MntR from Treponema is a transcriptional regulator, and the sequence used here may represent a single domain of it. The site addressed by this nanobody combined a helical surface with neighbouring strands and loops, offering nonpolar side chains, charged groups and exposed backbone.

The target sequence: MKISQITTENYLKAIVKFLSESDKEKITTGELAKLLHVTPGTATSMAKKLEKEKYIEYQNRIGCRLTEKGKKYGLNILRRHRLIETFLFQTLKMDGKNIHNEAENLEHAASDLLIDKIDKYLGHPKRDPHGAMIPRKNQKEYTCTDSSLDKVKCGIEYSISRLTGTDAQFEYYKTINLKLNSKIILQNKNEESGLAEIIIDGNKISCSTMILKNIFVEKIII

The starting nanobody: EVQLVESGGGLVKPGGSLRLSCAASGFTFSTNPMAWFRQAPGKEREFVSAIPSGGSTNYADSVKGRFTISRDNAKNSLYLQMNSLRAEDTAVYYCAAFVPISSGPVEQYWGQGTLVTVSS

Structure prediction before any mutation:
């Protein structure tokens, strides 16, 4: 397995994940550099390589858009990642910080046959253990249906669909009973103080506005 | 300066009870979630129980029905009532405060711990 193929797969996965989780159609090379922890120059060089290989359309100063080839490939890698995470969590009972790192290593080496068998074994799960949607094989339209809590209107009740963050943040989530399917309201936020008030299952909690970006919600269907 | 001081640990027989206390200072106690964690010899620190400022409690499965967390905001004190104690409850118990800050998601503060030994 070649290092350049692994790098290509990581970039395409990052781009498709970013675009599916935002309302943007393009990602800048600056945003891409932040997501992958590389320099802007490295990101620009890789964007040109991805364009040459027909995975993206790159416009200097404006950003990158996925081609259909790039979207299909990126979604396949994202699907592998999330199915492997689900398998490690549910079947092998692997817990804690190692699941993500193992999935990052295995997603590049796993064959489509292996992934299809894992998918079948797991019963075709729709979401991974953190609530992130798992792309379907050959899915053409992949749209994230949830929004981060920092982007929703105050006073409306939502259901938590996905949580992200560091291990330390997940310890904090336990202390405030923040979990998948909890009912949550963003009561108010004060950007000058950096603090917000949320209501979790009827309980008022003061929290940092920074944590709101890690809490994803969906409308409650009546 | 944030300070958390635990007390109430000791030696107790299986099936017995203990009540832990944590005296807190240096932050606004009443508006912040408070928690108990524990660390047994040779194991990683694990969550025991938490009480948010709104009063809804959370418990690890291993202690549900046996332990009760409470707080007294007037005294800036956190409590853990431990009943039906078992040998596996033997650990150093830590009081923790989780304070939201603008420069990060949360600031964590920890006490020095109080030892609970459950042994015949």
């Amino acid at each position: 397995m070649k290092i350049s193929q692994i790098t290509t797969e990581n970039y395409l996965k990052a781009i498709v994940k970013f675009l599916s989780e935002s309302d943007k159609e393009k990602i800048t090379t600056g945003e891409l550099a932040k997501l992958l922890h590389v320099t802007p120059g490295t990101a620009t060089s890789m964007a040109k390589k991805l364009e040459k290989e027909k995975y993206i359309e790159y416009q200097n100063r404006i950003g990158c858009r996925l081609t259909e080839k790039g979207k299909k490939y990126g979604l396949n890698i994202l699907r592998r990642h999330r199915l492997i995470e689900t398998f490690l969590f549910q079947t092998l009972k692997m817990d804690g910080k190692n699941i993500h790192n193992e999935a990052e290593n295995l997603e590049h080496a796993a064959s489509d046959l292996l992934i299809d068998k894992i998918d079948k074994y797991l019963g075709h799960p729709k979401r991974d253990p953190h609530g992130a949607m798992i792309p379907r094989k050959n899915q053409k339209e992949y749209t994230c249906t949830d929004s981060s809590l920092d982007k929703v209107k105050c006073g409306i009740e939502y259901s938590i669909s996905r949580l992200t963050g560091t291990d330390a943040q997940f310890e904090y989530y336990k202390t405030i009973n923040l979990k998948l399917n909890s009912k949550i309201i963003l009561q108010n936020k004060n950007e000058e103080s950096g603090l917000a008030e949320i209501i979790i299952d009827g309980n008022k909690i003061s929290c940092s506005t920074m944590i709101l970006k890690n809490i994803f919600v969906e409308k409650i269907i009546i | 300066e944030v300070q958390l001081v635990e007390s109430g640990g000791g030696l107790v027989k299986p099936g017995g009870s203990l009540r832990l206390s944590c005296a807190a200072s240096g932050f606004t106690f009443s508006t912040n979630p408070m928690a108990w964690f524990r660390q047994a010899p040779g194991k990683e620190r694990e969550f025991v129980s938490a009480i948010p400022s709104g009063g809804s409690t959370n418990y690890a499965d291993s202690v549900k029905g046996r332990f009760t967390i409470s707080r007294d905001n007037a005294k800036n004190s956190l409590y853990l009532q431990m009943n039906s104690l078992r040998a596996e409850d033997t650990a150093v118990y830590y009081c923790a405060a989780f304070v939201p800050i603008s420069s990060g998601p949360v600031e964590q503060y920890w006490g020095q711990g109080t030892l609970v030994t459950v042994s015949s």

All structures, and all verdicts on whether a substitution helped or hurt binding, were computed rather than measured. Residues are numbered sequentially along each chain, without an antibody numbering scheme. Each mutant was made from the best design so far, called the parent sequence, and compared with it.

The first mutant carried Pro33→Asp in CDR1, where the proline rested against the target's Ile176. With aspartate installed, the nanobody was predicted to be a far inferior binder. It could not be placed reliably on the target, so its new contacts were unknown. A plausible explanation was that a carboxylate beside isoleucine would give up water without finding a polar partner.

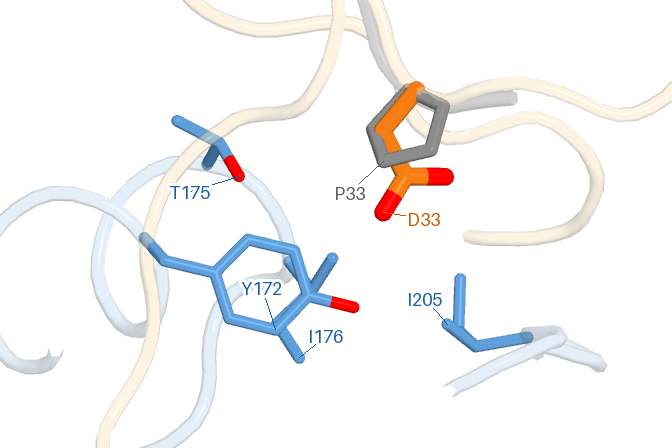
Pro33→Asp laid onto the parent's pose, with the old side chain gray, the new one orange, and target residues Tyr172, Thr175, Ile176 and Ile205 blue. The close-ups each come from a single predicted structure, whose polar contacts are dashed; the text follows the consensus of the predictions, so the two can differ.

Asn58→Pro replaced a CDR2 residue that hydrogen-bonded to the target's Asn177 and to the backbone of its Lys174. The computed binding call was a large loss, and no dependable complex emerged. Proline has no side-chain amide to make those bonds, and its ring may also have strained the local backbone.

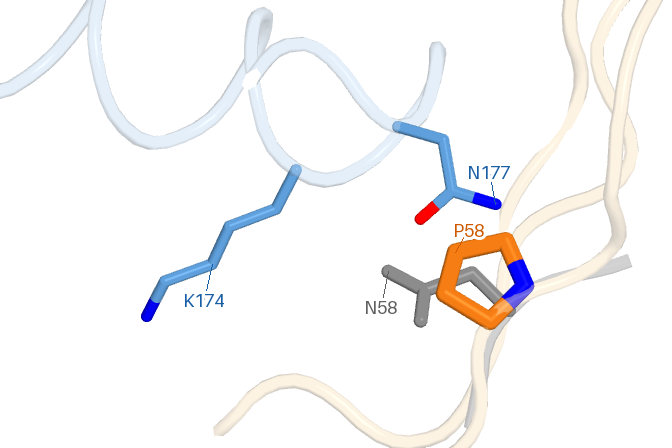
Asn58→Pro superimposed on the parent's pose, beside target Lys174 and Asn177.

The next mutant combined Ala35→Asp in CDR1 with Pro52→Glu, Ser56→Ile and Asn58→Tyr in CDR2. Ala35 sat against target Thr175, Pro52 grazed target Thr175 and Ile205, Ser56 hydrogen-bonded to target Asn203, and Asn58 made the bonds just described. Modelled with the target, this mutant seemed a much weaker binder. Its position was uncertain, and either the new acids near Thr175 or the removal of hydrogen-bonding side chains could have been responsible.

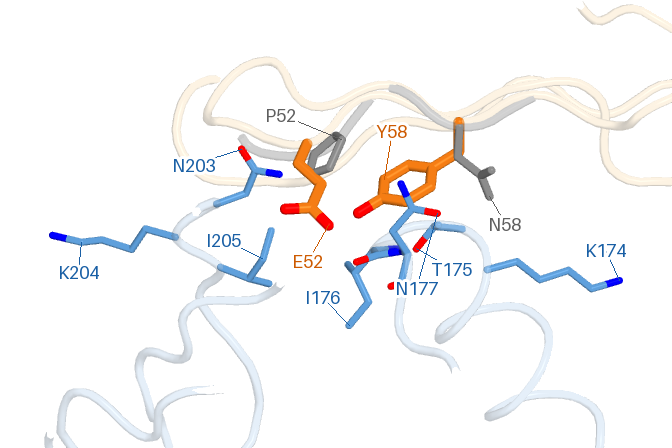
Asn58→Tyr and Pro52→Glu laid onto the parent's pose, near target Lys174 to Asn177 and Asn203 to Ile205.

Thr31→Asn in CDR1 came with Ser103→Pro and Gln108→Val in CDR3. Thr31 had no lasting contact, while Ser103 brushed target Met210 and Gln108 brushed target Ala168 and Glu171. Under these substitutions, predicted affinity moved downward, leaving the starting design as the parent sequence. The mutant had no reliable placement, and such faint original contacts did not explain the drop.

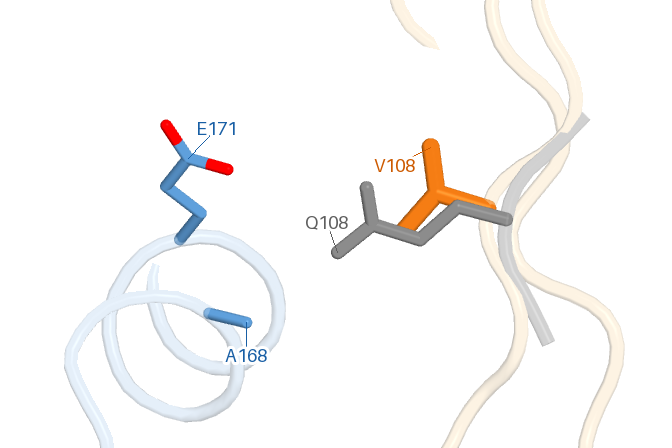
Gln108→Val overlaid on the parent's pose, with target Ala168 and Glu171.

Gly104→Lys added a long, charged side chain to a CDR3 residue whose backbone hydrogen-bonded to target Ser208. The prediction flagged it as probably tighter than the parent sequence, and it was carried forward. Lys104 kept the backbone bond and formed no salt bridge. The new contacts came from its neighbours, as Ser102 settled against target Gly194 and Pro105 against target Met210 and Ile211. Replacing a flexible glycine may have steered the loop toward a shape that fitted the site.

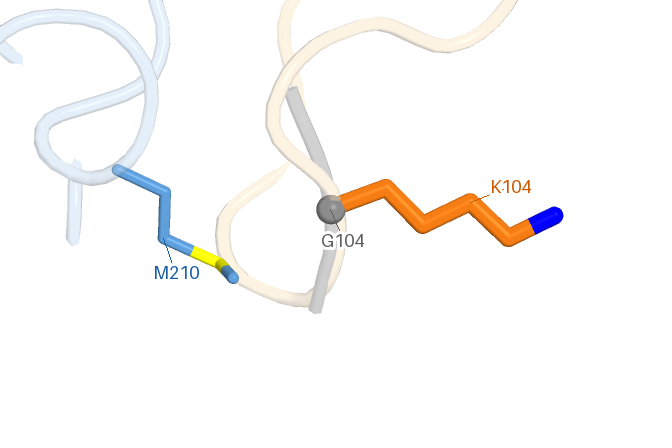
Gly104→Lys, shown with target Met210.

On that background, Ser56→Tyr and Asn58→Glu in CDR2 were joined by Ser102→Gly and Pro105→Phe in CDR3. Ser56 now only skimmed target Asn203, and Asn58 bonded to the target's Lys174 backbone. Ser102 lay against target Gly194, and Pro105 against target Gln169, Met210 and Ile211. In the computed comparison, the advantage went to the parent sequence by a wide margin. No trustworthy complex was found. Trading away a proline while adding a glycine might have loosened CDR3, although the CDR2 changes were equally plausible causes.

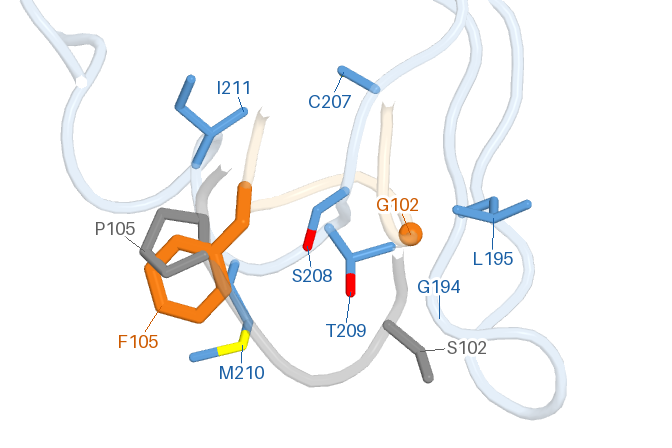
Pro105→Phe and Ser102→Gly laid onto the parent's pose, near target Gly194, Leu195 and Cys207 to Ile211.

Another mutant reworked CDR3 with Pro100→Leu, Ile101→Pro, Ser102→Pro and Gln108→Arg. Pro100 lay against target Ser206 and Cys207, and the Ile101 backbone bonded to target Ser208. Ser102 touched target Gly194, while Gln108 just reached target Ala168 and Glu171. With all four installed, the nanobody was predicted to be a superior binder, and it became the parent sequence.

Leu100 now leaned on target Tyr172, and Pro102 covered target Gly194 and Leu195. Arg108 lay along target Ala168 and Glu171, forming a salt bridge with the latter. Pro101 lost the bond to Ser208, but the binder's Ser103 backbone bonded to both Ser208 and the Gly194 backbone, and its Val106 met target Ile211. Added nonpolar contact and the new charge pair probably outweighed the losses elsewhere: the binder's Arg45 gave up its own salt bridge to Glu171, and its Pro33 and Ala35 drew away from target Ile176 and Thr175. No single substitution could be credited.

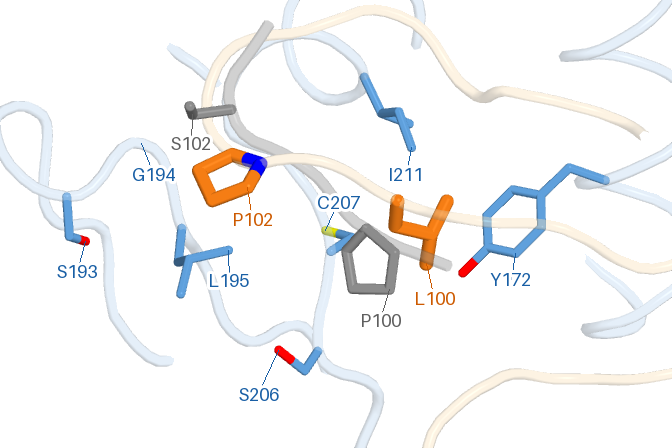
Ser102→Pro and Pro100→Leu among target residues including Tyr172, Gly194, Leu195, Ser206 and Cys207.

Phe98→Trp, Leu100→Val and Pro105→Phe changed side-chain sizes along CDR3. Phe98 nestled against target Glu171, Tyr172 and Thr175, Leu100 shared Tyr172, and Pro105 now only grazed target Met210. The predicted binding call was a heavy loss, with no reliable bound arrangement. Tryptophan may have been too bulky for the helical surface, or valine too short to reach it, though the effects were not separated from that of Phe105.

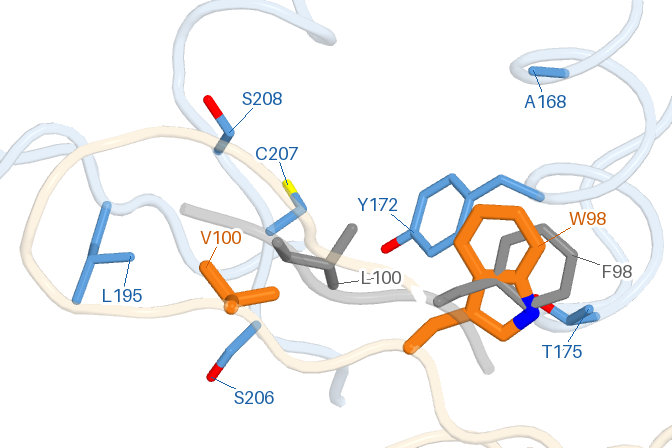
Phe98→Trp and Leu100→Val, with target residues including Ala168, Tyr172, Thr175 and Leu195.

Thr31→Ser, Pro52→His and Ser103→Phe placed one substitution in each CDR. Neither Thr31 nor Pro52 had a persistent contact, whereas Ser103 made its backbone bonds to target Gly194 and Ser208. Modelled in the complex, this mutant appeared to be a stronger binder, and all three substitutions were kept.

His52 hydrogen-bonded to the backbone of target Thr175 and pressed against both that residue and Ile176. Phe103 retained the Ser208 bond and, in place of the Gly194 bond, lay against target Ser193 and Gly194. Ser31 remained out of contact. The two rings were therefore the likelier contributors, perhaps because they reached surface that smaller residues had left uncovered.

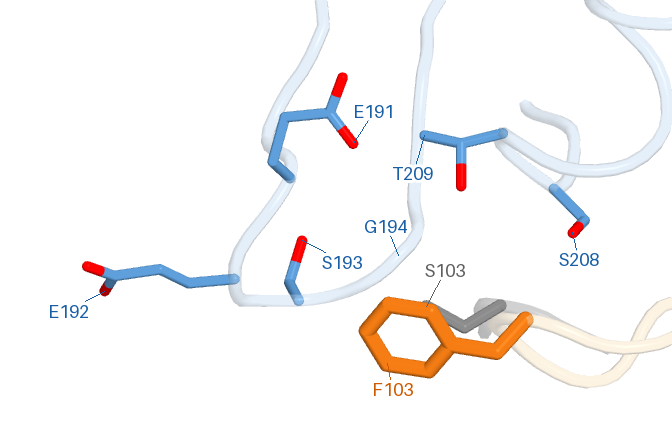
Ser103→Phe beside target Glu191 to Gly194, Ser208 and Thr209.

Phe103→Pro then altered just that CDR3 residue, with its contacts to target Ser193 and Gly194 and its backbone bond to Ser208. Under this substitution, computed affinity fell steeply. Pro103 merely brushed target Met210, and the binder's Pro102 lost target Leu195. New contacts from His52 to target Ile205 and from Pro105 to target Gln169 did not compensate. Serine and phenylalanine had both supported the Ser208 bond, so proline's missing backbone NH may have mattered alongside the loss of the aromatic ring.

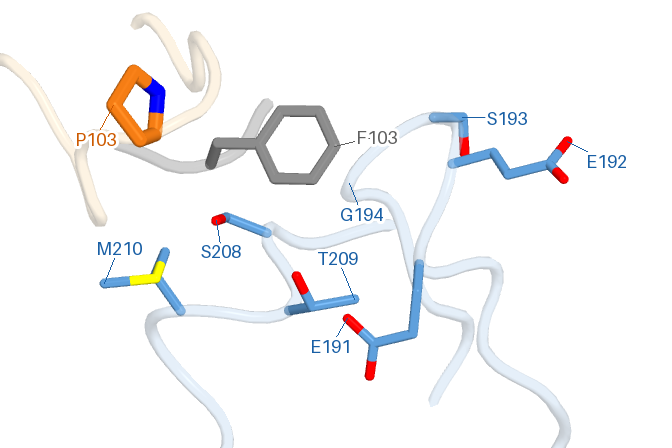
Phe103→Pro with target Glu191 to Gly194 and Ser208 to Met210.

A CDR2 mutant combined His52→Thr, Ser56→Tyr and Asn58→Leu. In the parent sequence, His52 and Asn58 both bonded to the target's Thr175 backbone, His52 also touched target Ile176, and Ser56 skimmed target Asn203. The prediction marked this mutant as probably looser than its parent. Tyr56 rested on Asn203 and Leu58 on target Asn177, but Thr52 scarcely reached Ile176. Elsewhere, binder Pro33 gained target Tyr172 while framework Trp110 lost target Glu171. The added packing apparently could not replace the hydrogen bonds to Thr175.

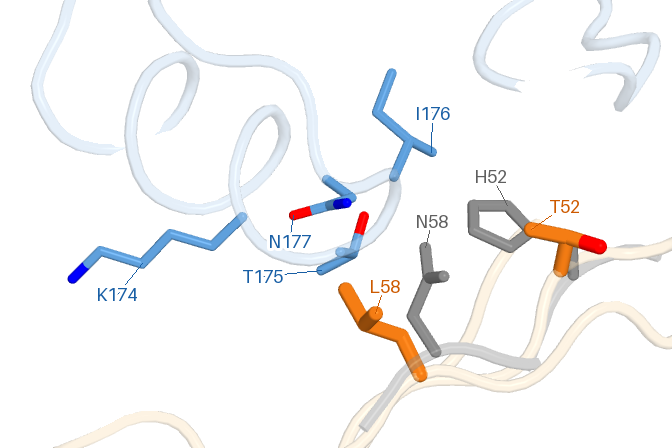
Asn58→Leu and His52→Thr beside target Lys174, Thr175, Ile176 and Asn177.

Asn58→Glu, on its own, exchanged the amide bonded to the target's Thr175 backbone for a longer, acidic side chain. Set against the parent sequence, it was at a large disadvantage in predicted binding and could not be positioned with confidence. Asparagine can donate a hydrogen bond to a backbone carbonyl, which glutamate ordinarily cannot. A need for a compact donor here would also fit the results for mutants carrying proline, leucine or the much longer tyrosine.

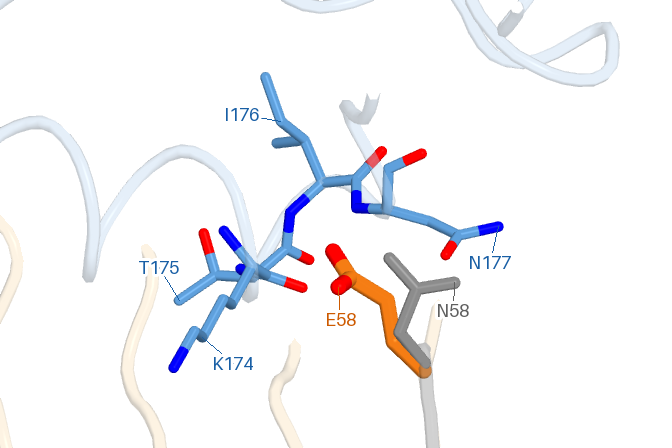
Asn58→Glu superimposed on the parent's pose, near target Lys174 to Asn177.

His52→Pro and Phe103→Ser restored two starting residues, accompanied by Val106→Pro in CDR3. His52 engaged target Thr175 and Ile176, Phe103 covered target Ser193 and Gly194, and Val106 sat against target Gln169 and Tyr172. With these installed, the nanobody was expected to be a far poorer binder. Pro52 only grazed Thr175, Ser103 made its earlier backbone bonds, and Pro106 touched target Tyr172 and Ile211. Framework Phe47 and Trp110 also lost their respective contacts with Thr175 and Glu171. The result was consistent with His52 and Phe103 being useful, though Pro106 may have carried its own cost.

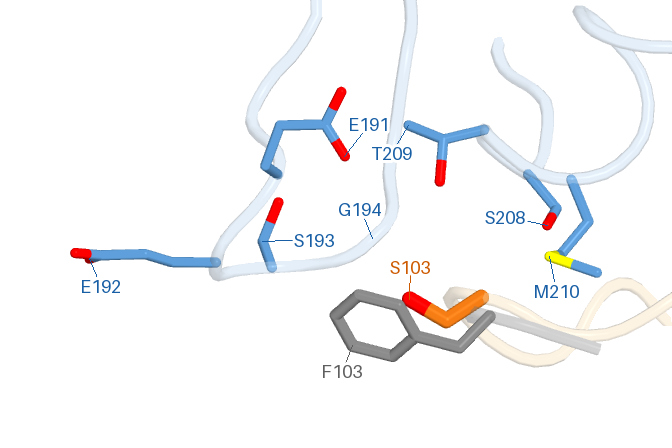
Phe103→Ser with target Glu191 to Gly194 and Ser208 to Met210.

Phe98→His, Pro105→Ala and Val106→Gly made three CDR3 side chains smaller. Phe98 contacted target Glu171, Tyr172 and Thr175, Pro105 brushed target Met210, and Val106 contacted target Gln169 and Tyr172. The computed call was a large loss of binding, and the mutant found no convincing placement. Less nonpolar cover around Tyr172 and a floppier loop were both reasonable suspects.

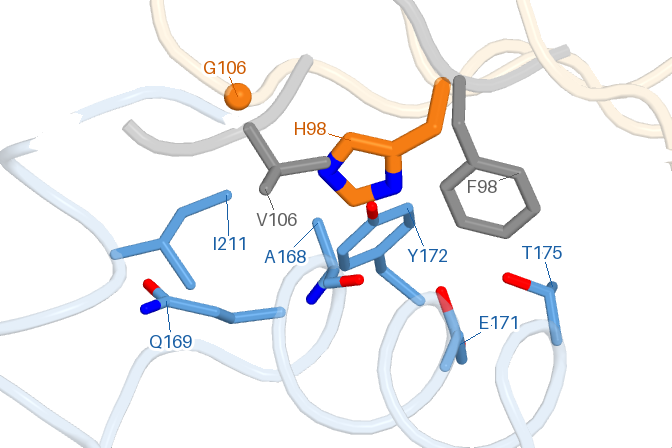
Phe98→His and Val106→Gly laid onto the parent's pose, among target residues including Gln169, Glu171, Tyr172 and Thr175.

The best design overall carried Thr31→Ser, Pro52→His, Pro100→Leu, Ile101→Pro, Ser102→Pro, Ser103→Phe, Gly104→Lys and Gln108→Arg. It was predicted to bind far better than the starting nanobody, with moderate confidence in the modelled interface.

Its sequence: EVQLVESGGGLVKPGGSLRLSCAASGFTFSSNPMAWFRQAPGKEREFVSAIHSGGSTNYADSVKGRFTISRDNAKNSLYLQMNSLRAEDTAVYYCAAFVLPPFKPVERYWGQGTLVTVSS

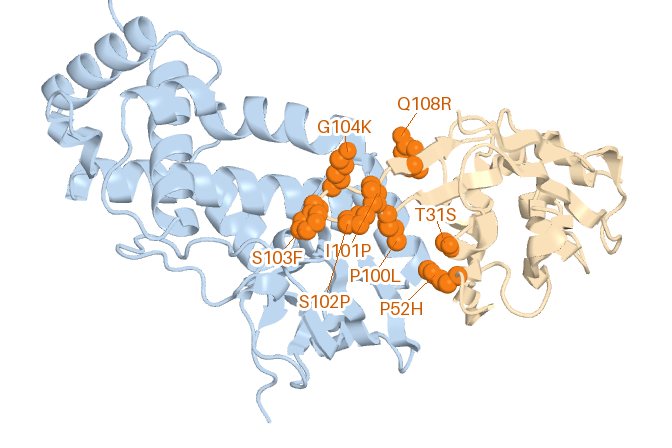
The whole final complex, with the target pale blue, the binder pale orange and the side chains that differ from the start as orange spheres.

The predictions favored a binder that covered the target's helix around Glu171, Tyr172 and Thr175. Binder Phe98, Leu100 and Val106 supplied nonpolar side chains around Tyr172, supported along the helix by Ala50 and framework Phe37, Phe47 and Trp110, while Arg108 offered Glu171 a positive partner. In CDR2, the preferred side chains could hydrogen-bond to the Thr175 backbone: histidine at 52 and, with more direct evidence, asparagine at 58. Toward the target's Ser193 to Leu195 and Ser208, the favored CDR3 had proline at 102, an aromatic ring at 103 and lysine rather than glycine at 104, with the backbones of 103 and 104 available to Ser208.

The clearest things to avoid, each tested alone, were aspartate at binder position 33, proline or glutamate at 58, and proline at 103. The predictions also disfavored resizing Phe98, shortening Leu100 to valine and replacing Pro105 or Val106, although those warnings came only from mutants with several substitutions.